# A minibinder on the helices and strand of a ubiquitin-like protease domain

The surface covered by this binder has two parts: a group of helices bearing aromatic and aliphatic side chains, and a neighbouring strand with backbone groups available for hydrogen bonding. It belongs to a ubiquitin-like protease family profile domain-containing protein from Valvatida, and the sequence used may be just one domain of that protein.

Target sequence: MDSEQVQYALLHDKYSRRYFEGVYPVNGLPQERVPWPSAFVITARSVPSFGMNHWVAVYITPYGEGEVFDSLGKPPKHPMLQEFLRNNTIRTVYNRLRIQGDYSEVCGHHVLFFLLQRCRGFHPEYIVRNFCPDRKLNDAFVECFARPLLIPPVNSPLL

Starting binder sequence: DPLAEFRKLMFEMYKSIEENPPEYDPDDPYFRVVGSDDDDDYYYPPPPQSVEEYLRSALEILEQHLN

All structures here are computed, and each verdict rests on a prediction of interface quality rather than a measured affinity.

The 67-residue binder has two helices joined by a long connector containing a short strand. Its helices initially lie against target residues including F113, F122, F141, C144 and F145, while binder residues 30 to 34 run alongside target residues 92 to 96. Each mutant is made from the current lead, the best design so far, and its substitutions are carried forward only if predicted binding improves.

## The strand pairing and the first helix

The first mutant carries R32S in the binder's strand. R32 forms a backbone hydrogen bond with target Y94 and lies against both Y94 and R96, despite sharing the latter's positive charge. With this substitution, binding would probably be compromised. The mutant cannot be placed reliably on the target. Serine can make the same backbone bond, so the loss may reflect the missing support of a long side chain.

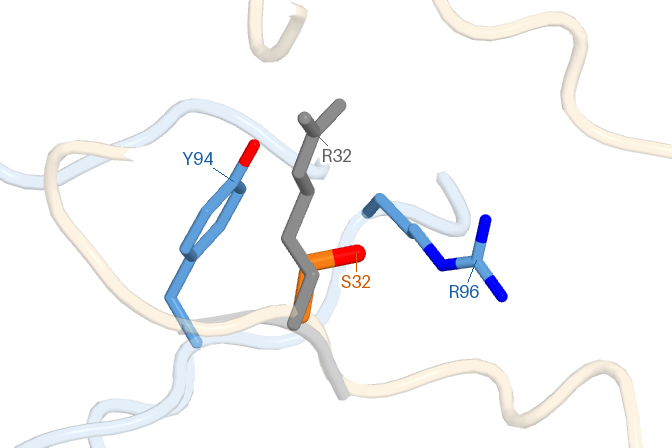
Binder substitution R32S is shown beside target Y94 and R96, with the old side chain gray, the new one orange and the target's residues blue. Each close-up shows one of several predicted models, with close polar atoms joined by dashes; a bond that most other predictions lack is treated as absent in the text.

R7K and M13Y come together in the first helix, where R7 has no consistent partner and M13 sits among target F113, F141 and F145. Versus the current lead, the pair is predicted to bind equally well. K7 grazes target D13, R120 and L149, Y13 only brushes target N130, and binder Y14 loses its hydrogen bond to target Q117. The contacts do not explain why these losses are tolerated.

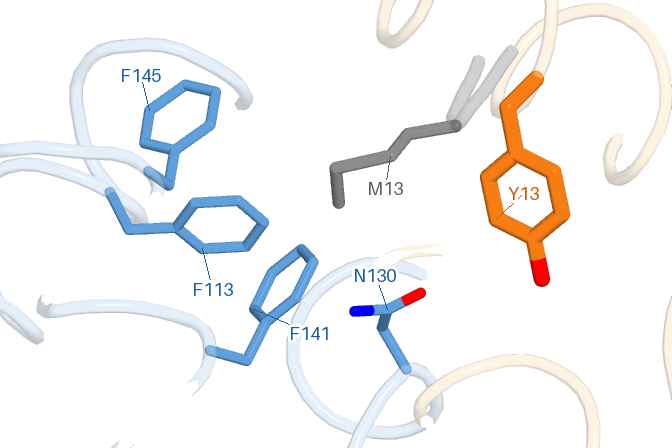
Binder M13Y is shown with target F113, N130, F141 and F145.

F6Y and Y24D alter two binder rings. F6, in the first helix, rests on target F145, P148 and L149, and Y24, in the connector, meets target E125, Y126 and R129. The double mutant is predicted to bind the target worse, and its model gives no dependable binding arrangement. A hydroxyl in a nonpolar patch could be responsible, as could a carboxylate near target E125, but the effects cannot be separated.

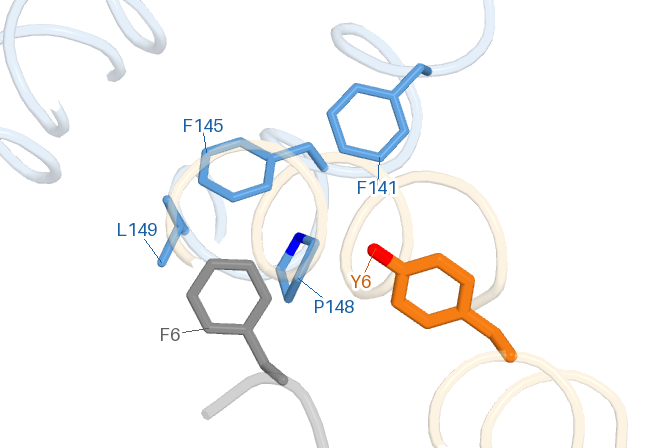
Binder F6Y is shown with target F141, F145, P148 and L149, with the mutant laid onto the earlier design's pose.

V34L enlarges a residue just past the binder's strand, where valine touches target P76, T92, V93 and Y94 and pairs with the T92 backbone. This change would probably leave binding untouched. Leucine keeps the hydrogen bond and every neighbour except V93, which suggests that either aliphatic side chain serves.

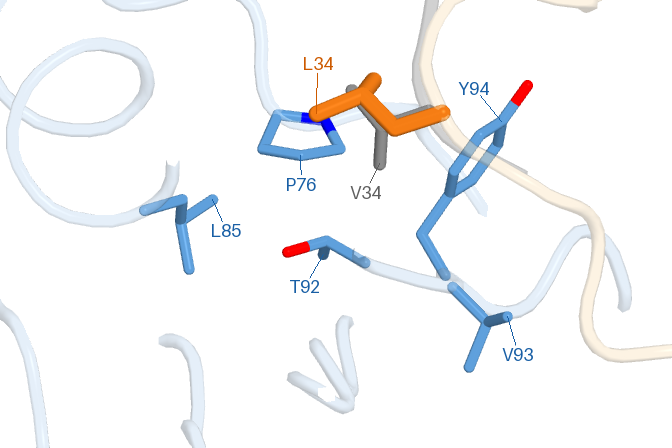
Binder V34L is shown with target P76, L85, T92, V93 and Y94.

R32K changes the arginine lying on target Y94 and R96, while L66N replaces a leucine near the end of the second helix that touches target C144, R147 and P148. Against the current lead, the pair is expected to bind equally well. K32 reproduces the arginine's contacts, and N66 stays on P148 while hydrogen bonding to the C144 backbone. Set beside the serine result, this suggests that position 32 benefits from length, positive charge or both.

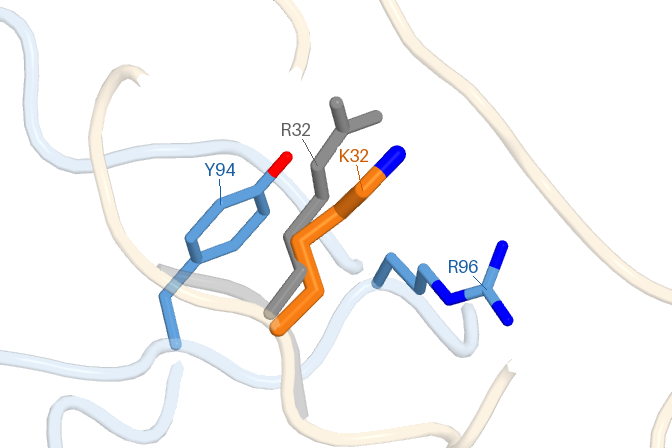
Binder R32K is shown with target Y94 and R96.

R7Q removes a charge from the first helix at a position with no stable target contact. The R7Q mutant is predicted to bind about as well. Glutamine only skims target R120, and some packing is gained and lost elsewhere, consistent with a peripheral site. The starting design remains the current lead.

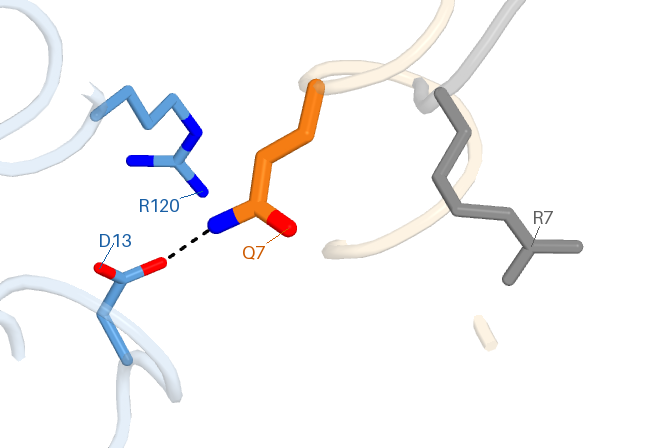
Binder R7Q is shown with target D13 and R120, with the old binder laid onto the new pose.

## The helical face and its margins

L55F puts an aromatic ring in the second helix, where leucine touches target L137 and F141. With this substitution, binding would probably be greatly improved, and the mutant becomes the current lead. F55 itself contacts only target F141, but the binder settles into a different position. Binder F6 gains target F141 and C144, and binder L9 reaches target A140, while binder M10 leaves target F145 and binder Y14 leaves target Q117. The benefit may therefore come from reseating the helices as well as from the meeting of two aromatic rings.

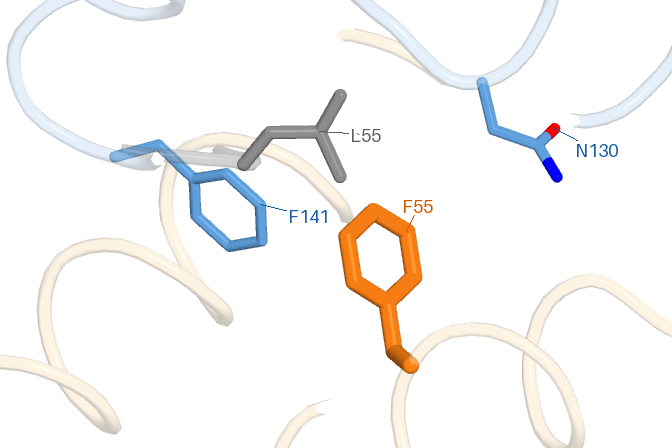
Binder L55F is shown with target N130 and F141, with the old binder laid onto the new pose.

M10Q changes a first-helix methionine that now lies against target F141. Versus the current lead, it is predicted to bind worse. Glutamine still reaches F141, so the likely cost is chemical: its amide gives up water to sit against a ring that offers no good hydrogen-bond partner.

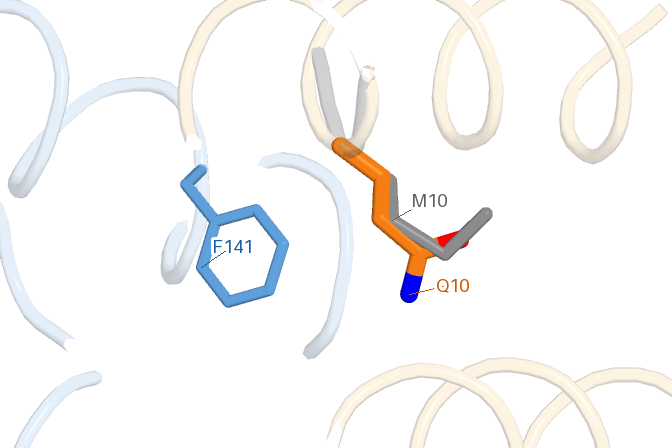
Binder M10Q is shown with target F141.

A58S adds a hydroxyl to a second-helix alanine that touches target F113. The A58S mutant is computed to bind the target worse. Serine forms a hydrogen bond with target Q117 in place of the F113 contact. That bond probably fails to repay the cost of bringing a polar group into largely aromatic surroundings.

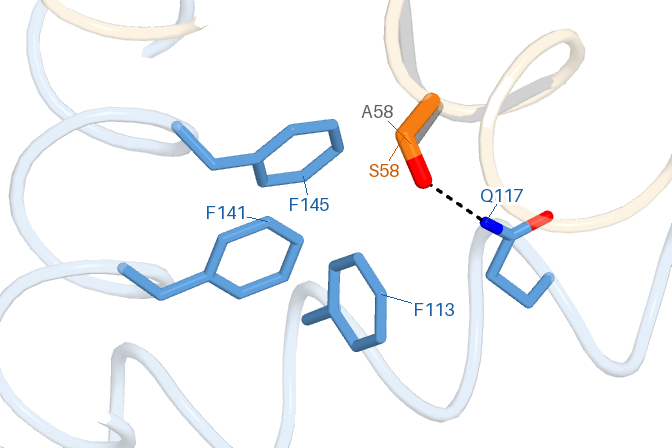
Binder A58S is shown with target F113, Q117, F141 and F145.

L9I moves the branch point of a first-helix side chain that covers target A140, F141 and C144. Binding would probably be unaffected by this change. Isoleucine retains all three partners and adds target L137, suggesting that nonpolar character matters more here than exact shape.

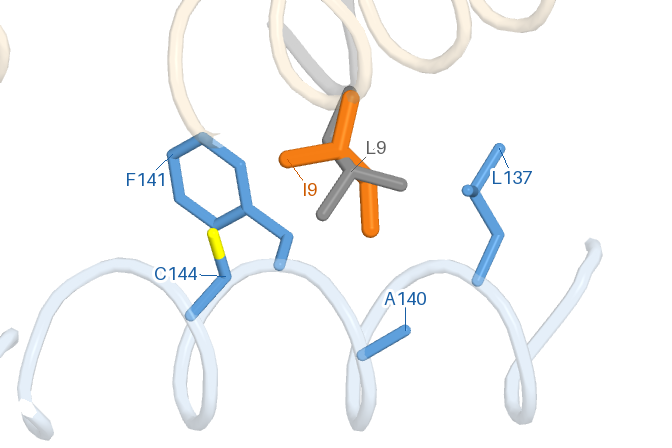
Binder L9I is shown with target L137, A140, F141 and C144.

P47E replaces a connector proline whose backbone hydrogen bonds to target Y126. Compared with the current lead, it is predicted to bind equally well. Glutamate makes only glancing contact with Y126, so that hydrogen bond appears dispensable.

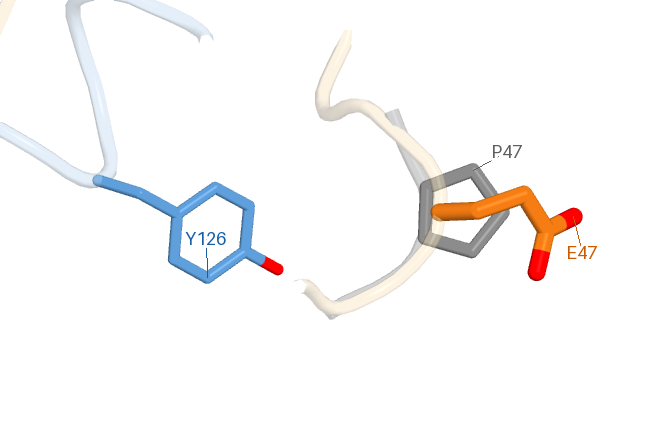
Binder P47E is shown with target Y126.

I61Y enlarges a second-helix residue nestled among target L116, R120, F145 and L149. The I61Y mutant is expected to bind worse. Tyrosine keeps these neighbours and extends to target D13, while several connector contacts rearrange. The contacts give no clear cause, though the long, rigid ring may fit this hollow less comfortably than isoleucine.

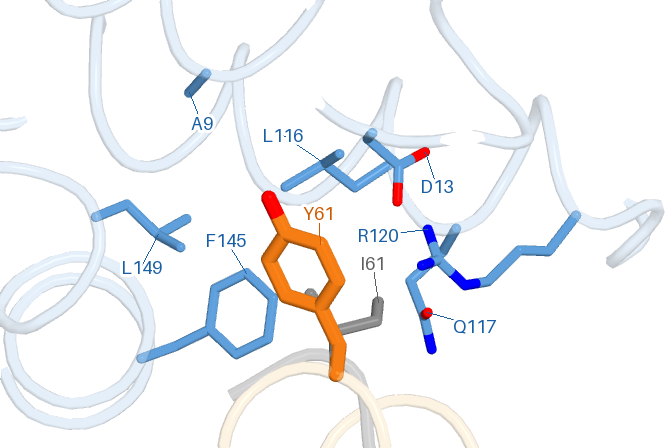
Binder I61Y is shown with target A9, D13, L116, Q117, R120, F145 and L149.

## The connector and the adjoining helix turns

Y30A removes a ring just before the binder's strand. Y30 lies against target L97, E125, V128 and R129, and its backbone hydrogen bonds to target R96 and E125. With alanine here, binding would probably be improved, and Y30A joins L55F in the current lead. A30 preserves both backbone bonds and still touches L97 and R129. Nearby, binder D28 gains a backbone hydrogen bond to target R129, while binder F31 loses one to target E125. A smaller side chain may let the loop settle more easily while the backbone holds it in place.

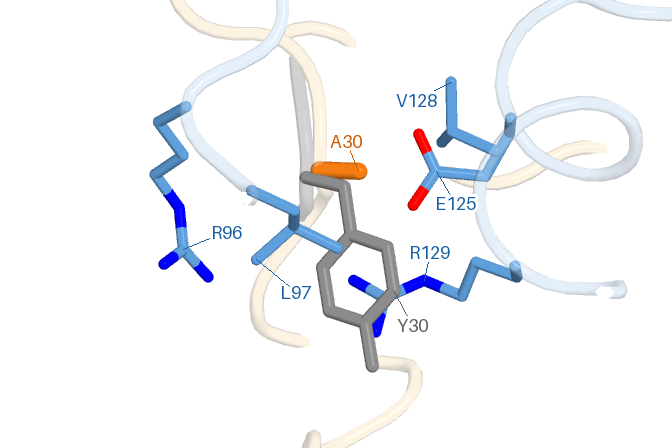
Binder Y30A is shown with target R96, L97, E125, V128 and R129.

Q49S and Y54S shorten two binder side chains. Q49, in the connector, touches target F122 and Y126 and hydrogen bonds to the H123 backbone. Y54, in the second helix, contacts target F113, Q117, F122, I127 and N130, with hydrogen bonds to Q117 and the I127 backbone. Versus the current lead, the pair is predicted to bind worse. S49 keeps only Y126, and S54 has only hydrogen bonds to Q117. Lost packing around target F122 is a plausible cause, though neither substitution can be blamed alone.

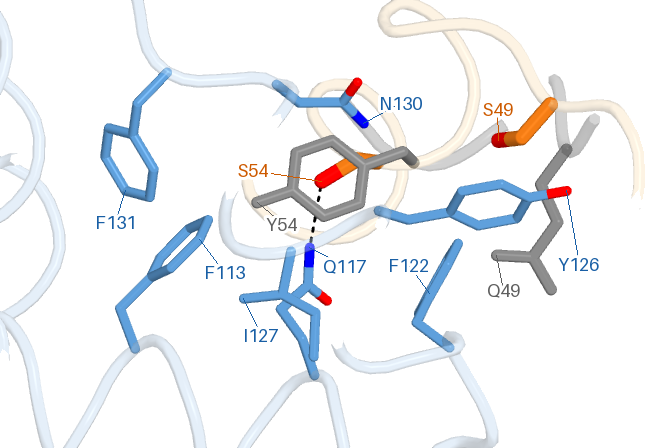
Binder Y54S and Q49S are shown with target F113, Q117, F122, Y126, I127, N130 and F131.

Y54S next removes the same broadly contacting ring alongside P47H, at the proline whose backbone bonds to target Y126. This mutant is predicted to bind about as well as the current lead. H47 retains the Y126 bond, S54 keeps just its backbone bond to target Q117, and binder V51 gains packing against target N130. Tyrosine at 54 thus seems replaceable in some settings. Keeping Q49 may soften its loss, or H47 may compensate.

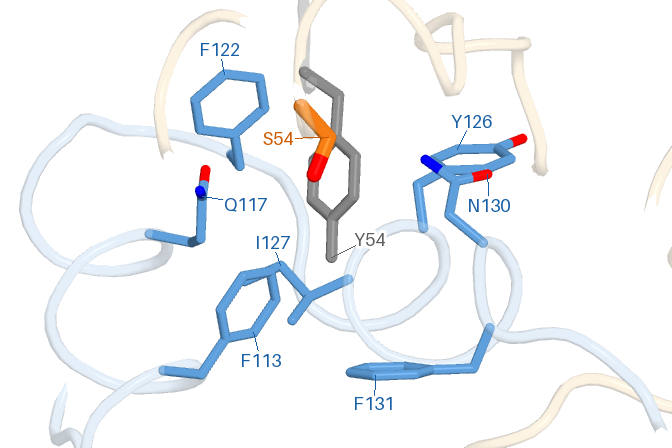
Binder Y54S is shown with target F113, Q117, F122, Y126, I127, N130 and F131.

V34L returns on the current lead, whose valine still touches target P76, T92, V93 and Y94. Binding would probably be unchanged by the swap. Leucine again gives up V93 and keeps the backbone pairing with T92, so the tolerance appears to survive the changes made elsewhere.

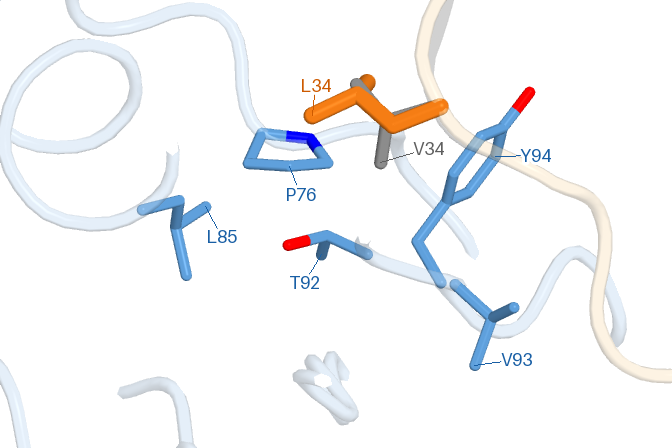
Binder V34L is shown among target P76, L85, T92, V93 and Y94.

I17L alters a first-helix residue resting on target N130. Relative to the current lead, it is modelled as binding equally well. Leucine holds the same contact, as might be expected of a side chain of similar size and polarity, although binder L62 loses touch with target F145 and L149.

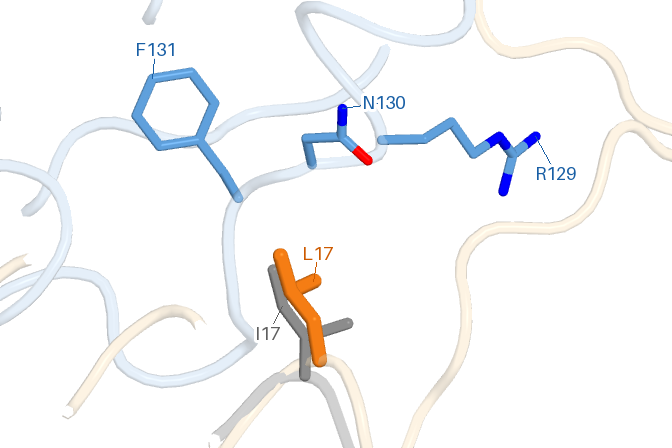
Binder I17L is shown with target R129, N130 and F131.

M10A and V51L shrink one side chain and enlarge another. M10 lies on target F141, and V51, at the start of the second helix, only just reaches target N130. The double mutant is predicted to bind the target better, and both substitutions pass into the current lead. A10 largely withdraws from F141, while L51 rests against N130 and makes a backbone hydrogen bond to target Y126. Firmer seating of the second helix could explain the gain, but so could relief of crowding at position 10. The contrast with M10Q suggests that a polar group near F141 may be more costly than a short side chain.

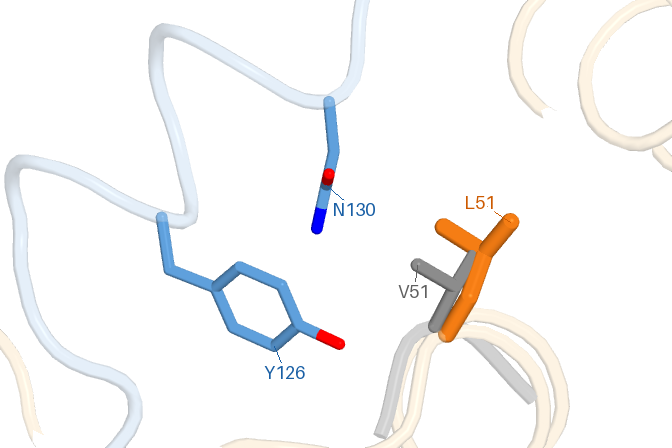
Binder V51L is shown with target Y126 and N130.

N20H changes a connector residue with no lasting target contact, and Y54I replaces the tyrosine that now spans target F113, Q117, F122, Y126, I127 and N130. With both substitutions, binding would probably be compromised. H20 picks up target P133. I54 keeps F122, N130 and the backbone bond to Q117, but loses the remaining packing and the hydrogen bond to I127. Those losses may contribute, yet serine is tolerated here in one pairing, so isoleucine's branched shape or the new histidine could also be responsible.

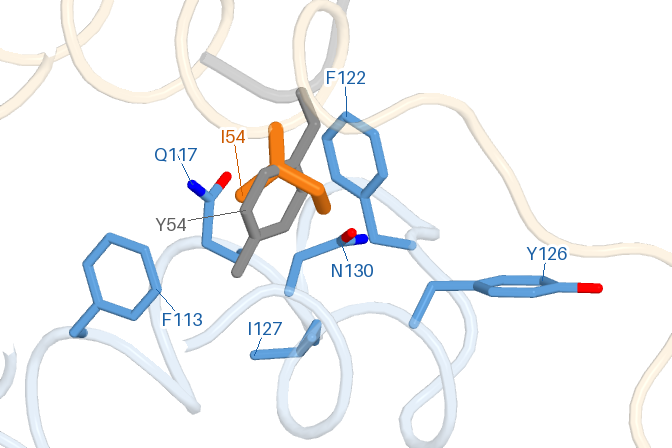
Binder Y54I is shown with target F113, Q117, F122, Y126, I127 and N130.

## The interface as a whole

The best design carries M10A, Y30A, V51L and L55F. It is predicted to bind far better than the starting design, and its interface is modelled with confidence.

Final binder sequence: DPLAEFRKLAFEMYKSIEENPPEYDPDDPAFRVVGSDDDDDYYYPPPPQSLEEYFRSALEILEQHLN

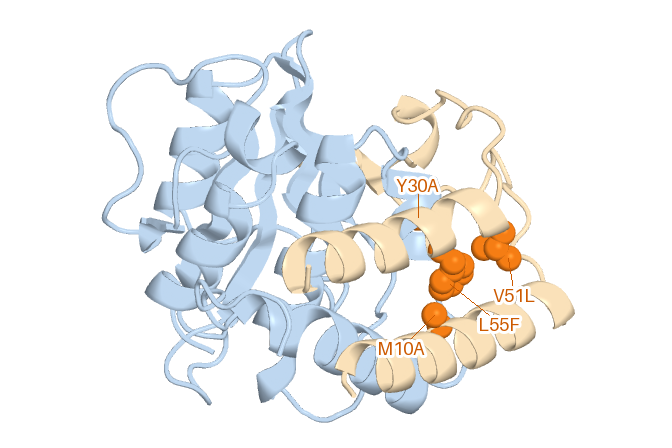
The whole final complex is shown with the target pale blue, the binder pale orange and the side chains that differ from the start as orange spheres.

On the helical face, the predictions favor nonpolar cover for target F141, C144, F145 and L149. Phenylalanine at binder position 55 gives the largest predicted gain, and F6, L9, M13, A58, I61 and L62 complete the patch. Position 58 does better with alanine than serine, position 61 does better with isoleucine than tyrosine, and position 9 accepts leucine or isoleucine. Alanine at 10 and leucine at 51 are favored as a pair. Binder Q49 and Y54 cover the region around target F122 and Y126 and are safest retained, although their separate contributions are unresolved.

Along the target's strand, the predictions favor intact backbone pairing through binder positions 30, 32 and 34, with F31 packed between the target's strand and helix. Small alanine suits position 30, a long basic side chain suits 32, and valine or leucine suits 34. They argue against shortening position 32 to serine, combining F6Y with Y24D, or placing polar groups against the target's aromatic rings at binder positions 10 and 58, even where a new hydrogen bond results.